Q: The target is a bacterial AraC-type arabinose-binding/dimerisation domain-containing protein.

Target sequence: MPVHNWDKLERVALNPVITGKVVQTEKAMVARITCPVGQVNMHTHDFDQITNMLRGKMRWVIEGEGEFIVGPNDVMLMKAGLAHGGEVLEEAEYLDVFVPPRQDFSWYKQKL

Starting minibinder: GPDYSGFDLQNLSPEKLAKLIRRNLRLQGVKNYTDADLDAIVKKHGLDPNDPEFADKLMEAVMEEIEREQ

A: All structures and outcomes here are computed predictions rather than measurements.

Q: What happens with G6N in the binder's opening loop and L27W in helix 1?

A: Predicted stability stays about the same, so the starting design stands. Asn6 keeps glycine's backbone hydrogen bond with target Asn41 and adds a bond to His43. Trp27 rests against target Arg11 and Thr34, giving up a backbone bond to Arg11 and contact with Thr19. Gains and losses may cancel.

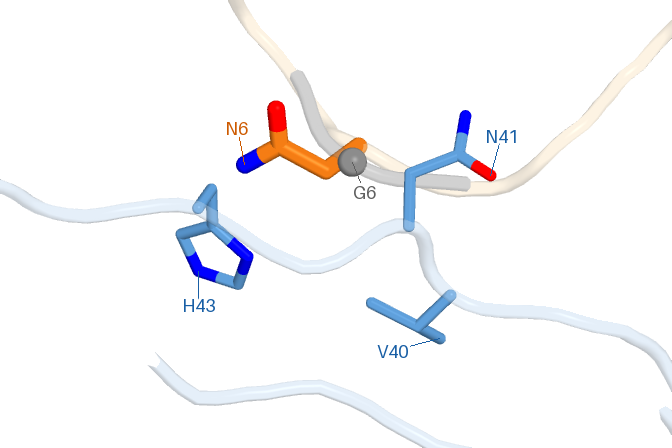
G6N beside target Val40, Asn41 and His43, with the old residue gray, the new orange and the target blue. Each close-up shows one of several predicted models, with close polar atoms joined by dashes; the description keeps to bonds found in a majority of the models.

Q: What about I21Y, in helix 1?

A: It is predicted to destabilize the complex. Either side chain touches target Pro16, but binder Asn24 loses its hydrogen bond to the backbone of target Ile18, perhaps because the bulkier ring shifts the helix.

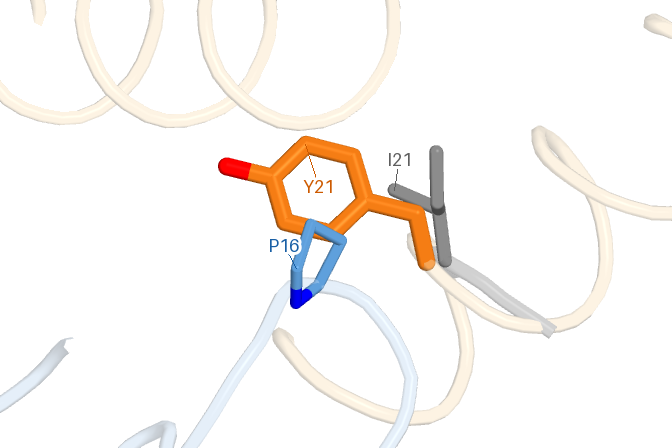
I21Y beside target Pro16.

Q: And R23L in helix 1, with A55G in helix 3?

A: The pair is predicted to destabilize the complex greatly. It removes Arg23's salt bridge to target Glu91 and the alanine methyl group beside target Pro16. No reliable binding arrangement emerges, and neither change can be blamed alone.

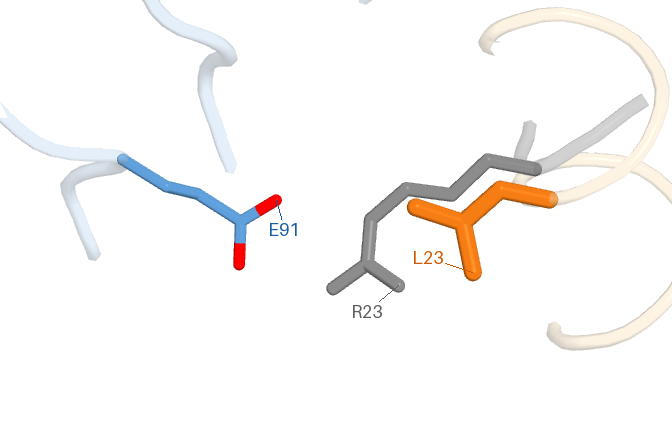
R23L with target Glu91.

Q: How does the design with Y4N in the loop and D56Y in helix 3 fare?

A: It is predicted to stabilize the complex greatly and becomes the best design so far. Tyr4 lies against target Leu14, Asp104 and Phe105, while Asn4 touches only Asp104. Where Asp56 meets just target Pro16, Tyr56 also reaches Asn15 and Trp107. A ring plausibly suits proline and tryptophan better than a carboxylate does, though this design cannot separate the changes.

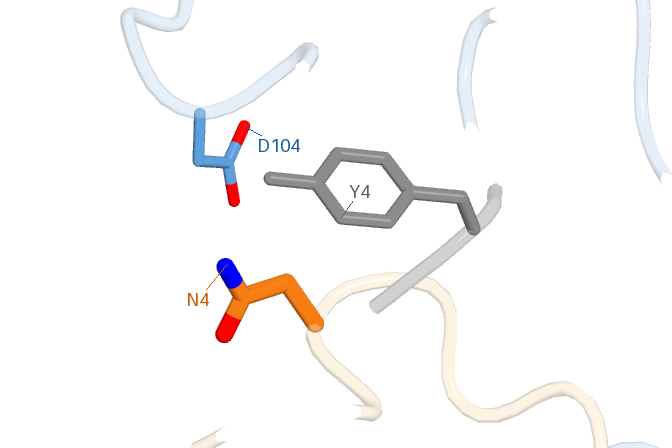
Y4N beside target Asp104.

Q: Building on that, what does Y56W do?

A: The complex is predicted to be about equally stable, so tyrosine stays. Tryptophan covers the same target residues, Asn15, Pro16 and Trp107, suggesting that either aromatic side chain serves.

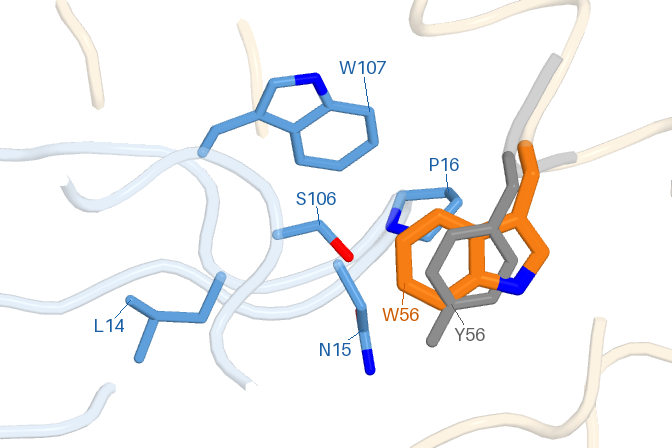
Y56W near target Asn15, Pro16 and Trp107.

Q: What about D8L, in the loop?

A: Strong destabilization is predicted. Leu8 keeps aspartate's backbone hydrogen bond and packing with target Gln39, and also touches Asn41. These contacts do not explain the setback.

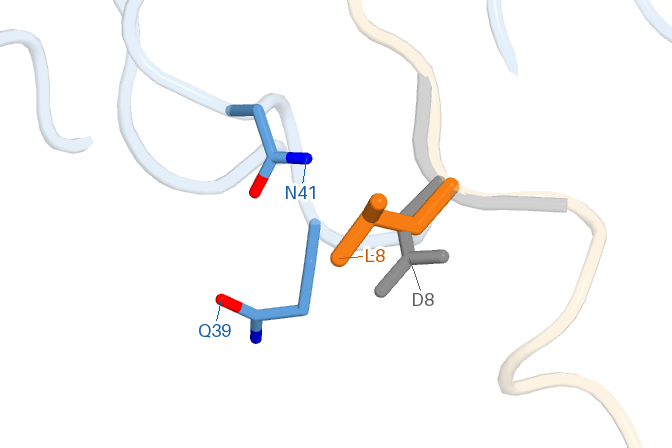
D8L with target Gln39 and Asn41.

Q: Suppose helix 1 takes L20E?

A: That is predicted to destabilize the complex severely. Like leucine, Glu20 sits against target Val17 and Pro36, but it brings a negative charge to this nonpolar patch, close to target Glu91. Repulsion and the cost of shedding water are likely reasons.

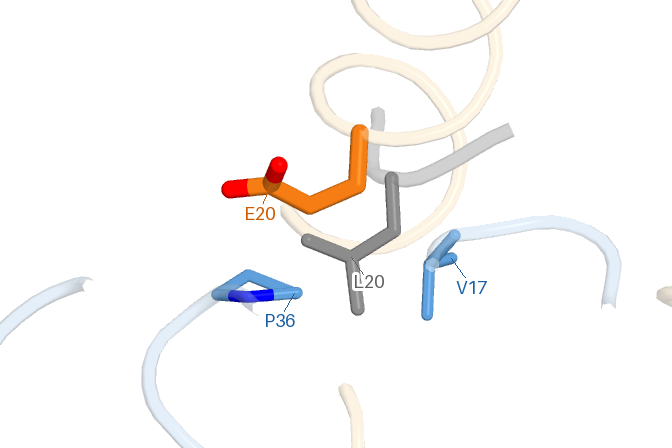
L20E beside target Val17 and Pro36.

Q: And F7L, back in the loop?

A: A large destabilization of the complex is predicted. Phe7 spans target Val17, Ile18 and the stretch from Cys35 to Gly38, whereas Leu7 reaches only Val17 and Ile18. Leucine is hydrophobic too, but seems too small to bridge both sides of the site.

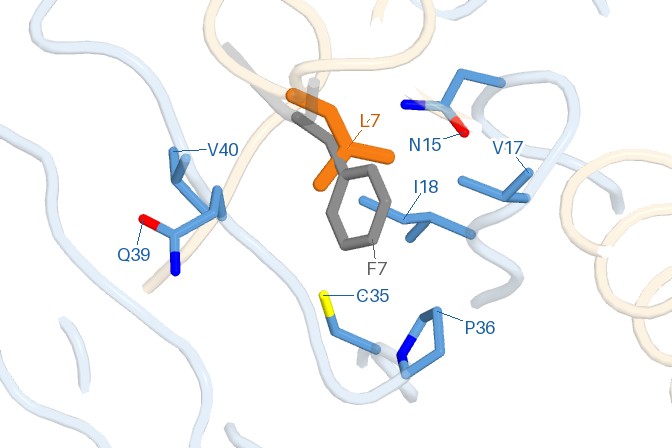
F7L among target Val17, Ile18, Cys35 and Pro36.

Q: What comes of L27Y in helix 1 with A55R in helix 3?

A: Together they are predicted to destabilize the complex sharply. Beforehand, Leu27 contacts target Arg11 and Thr19, and Ala55 sits against target Pro16. Larger side chains might crowd these spots, but the binder's placement is too uncertain to tell.

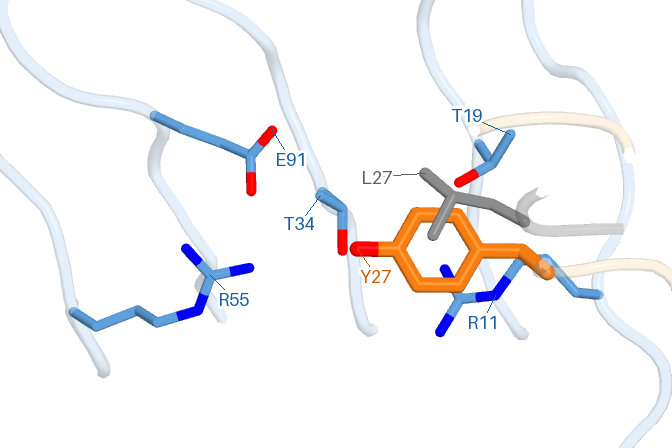
L27Y near target Arg11, Thr19 and Thr34.

Q: How about D8E in the loop with A55E?

A: This design is predicted to destabilize the complex greatly, with no dependable contacts to inspect. Glu8 preserves the charge but lengthens the side chain that meets target Gln39, while Glu55 adds bulk and charge where alanine meets target Pro16. Either could be responsible.

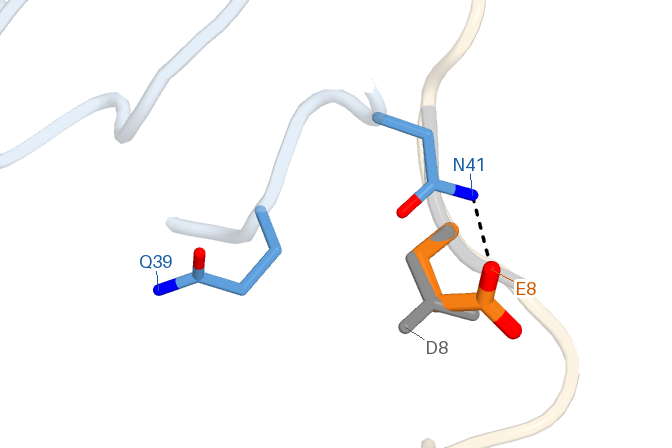
D8E with target Gln39 and Asn41.

Q: And D8Q with E60F, in helix 3?

A: The prediction is again a far less stable complex. Phenylalanine cannot reproduce Glu60's hydrogen bond to target Trp107, and Gln8 removes a charge beside target Gln39. The binder cannot be placed reliably, so the cause remains open.

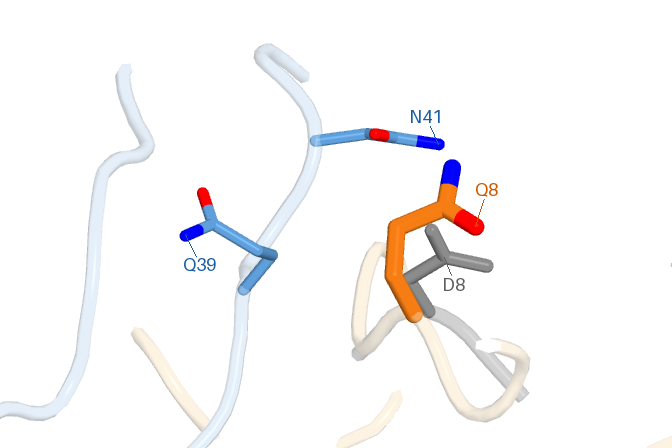
D8Q with target Gln39 and Asn41.

Q: What does S5I do in the loop?

A: It is predicted to stabilize the complex and is carried forward in the best design so far. Serine's hydrogen bond to target Asn15 gives way to packing against Leu14, Asn15 and Phe105, while the backbone bond to target His43 survives. Isoleucine probably suits this largely nonpolar patch. Binder Asn4 also gains hydrogen bonds with target Thr44 and Asp104.

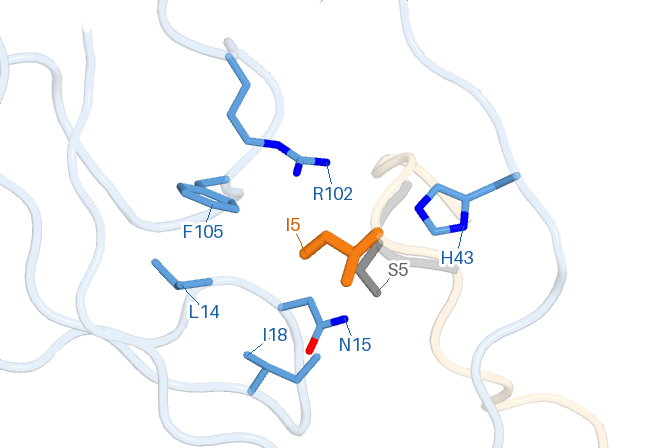
S5I among target Leu14, Asn15, His43 and Phe105.

Q: From there, what about Y56M in helix 3?

A: Methionine is predicted to destabilize the complex greatly. Tyr56 here touches target Pro16, and Met56 touches both Pro16 and Trp107, but binder Asn4's hydrogen bonds rearrange. Since tryptophan is tolerated, a flat ring against the proline may be what matters.

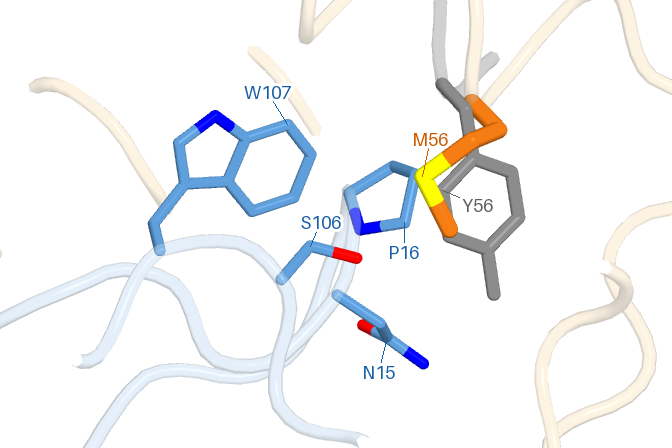
Y56M near target Pro16 and Trp107.

Q: What does L27Y do by itself?

A: It is predicted to destabilize the complex. Tyr27 leans on target Arg11 and Thr19 but lacks leucine's backbone hydrogen bond to Arg11. That loss may contribute, although the design with Trp27 and Asn6 also loses it and holds level.

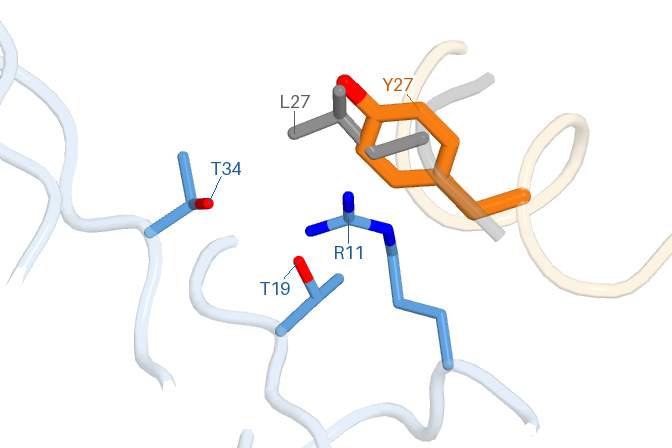
L27Y beside target Arg11, Thr19 and Thr34.

Q: And N4Y, restoring the loop's original tyrosine?

A: The reversal is predicted to destabilize the complex strongly. Tyr4 makes broad contact, including target Leu14, Asp104 and Phe105, but asparagine's bond to the backbone of target Thr44 disappears. Binder Ile5 also loses its hold on target Asn15 and His43. The ring may displace the loop, and the result suggests Y4N contributes to the earlier gain.

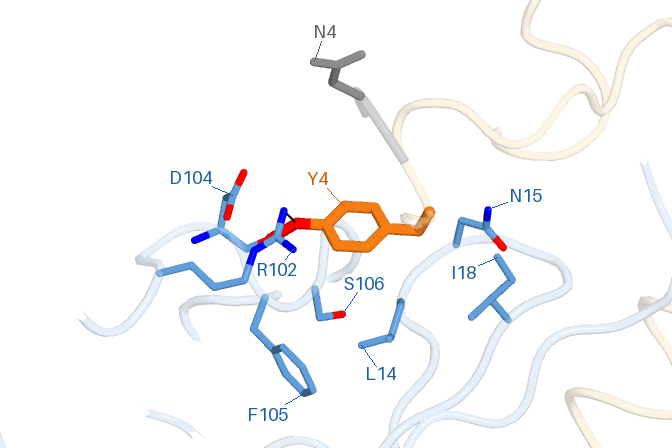
N4Y among target Leu14, Asn15, Asp104 and Phe105.

Q: What about Q28E, in helix 1?

A: A much less stable complex is predicted. Glu28 keeps glutamine's packing with target Val12 and Ala13 and even adds a hydrogen bond to Ala13's backbone. Placing a charge against nonpolar residues may outweigh that, and binder Asn24 loses its bond to target Ile18.

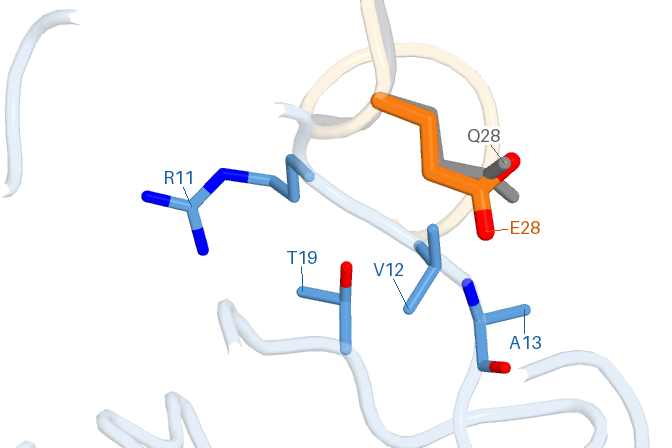
Q28E beside target Val12 and Ala13.

Q: How does N4F fare in the loop?

A: It is predicted to destabilize the complex greatly. Phe4 covers target Leu14, Asn15, Asp104 and Phe105 but makes none of Asn4's hydrogen bonds. As with tyrosine, binder Ile5 loses its bond to target His43, again suggesting that a ring here disturbs the loop.

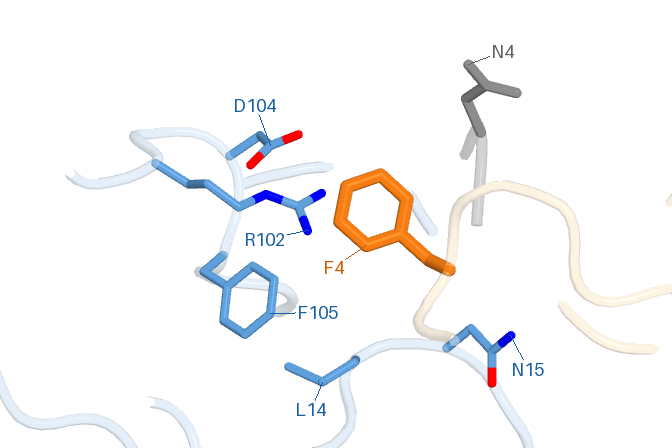
N4F among target Leu14, Asn15, Asp104 and Phe105.

Q: And D3E, next door?

A: This change is predicted to destabilize the complex. Asp3 touches target Asp104, and the longer Glu3 reaches Asn15 as well. The contacts offer no clear reason.

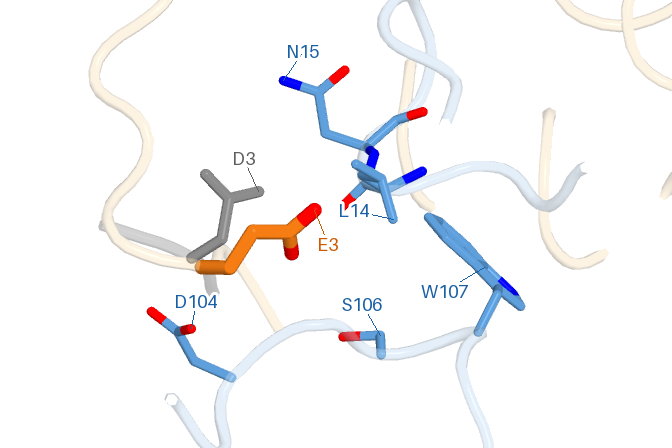
D3E near target Asn15 and Asp104.

Q: Which design comes out best overall?

A: The one carrying Y4N, S5I and D56Y. It is predicted to stabilize the complex greatly relative to the start, and its interface is modelled with confidence.

Final sequence: GPDNIGFDLQNLSPEKLAKLIRRNLRLQGVKNYTDADLDAIVKKHGLDPNDPEFAYKLMEAVMEEIEREQ

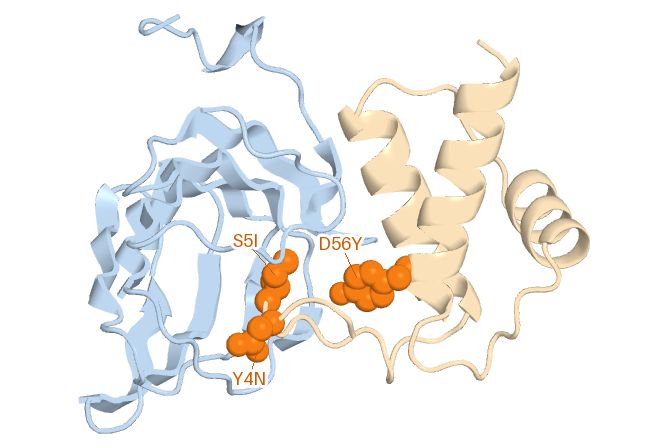
The final complex, with the target pale blue, the binder pale orange and the changed side chains as orange spheres.

Q: What does this target want from a binder?

A: The predictions favor a loop whose backbone hydrogen-bonds to target Gln39, Asn41 and His43. Along that binder loop, they prefer small, polar Asn4 to an aromatic ring, hydrophobic Ile5 to serine and broad Phe7 to leucine, with aspartate retained at positions 3 and 8.

On the helices, they favor an aromatic residue at 56 against target Pro16, nonpolar Leu20 against target Val17 and Pro36, and neutral Gln28 beside target Val12 and Ala13. The best design also keeps binder Asn24 bonded to the target backbone, Arg23 paired with target Glu91 and Glu60 bonded to target Trp107, though none is changed in isolation.

They disfavor negative charge at binder positions 20 and 28 and tyrosine at 21 or 27. Keeping Ala55 looks prudent, although the evidence comes only from paired changes. Extra contact alone does not ensure better predicted stability, especially when neighboring hydrogen bonds are lost.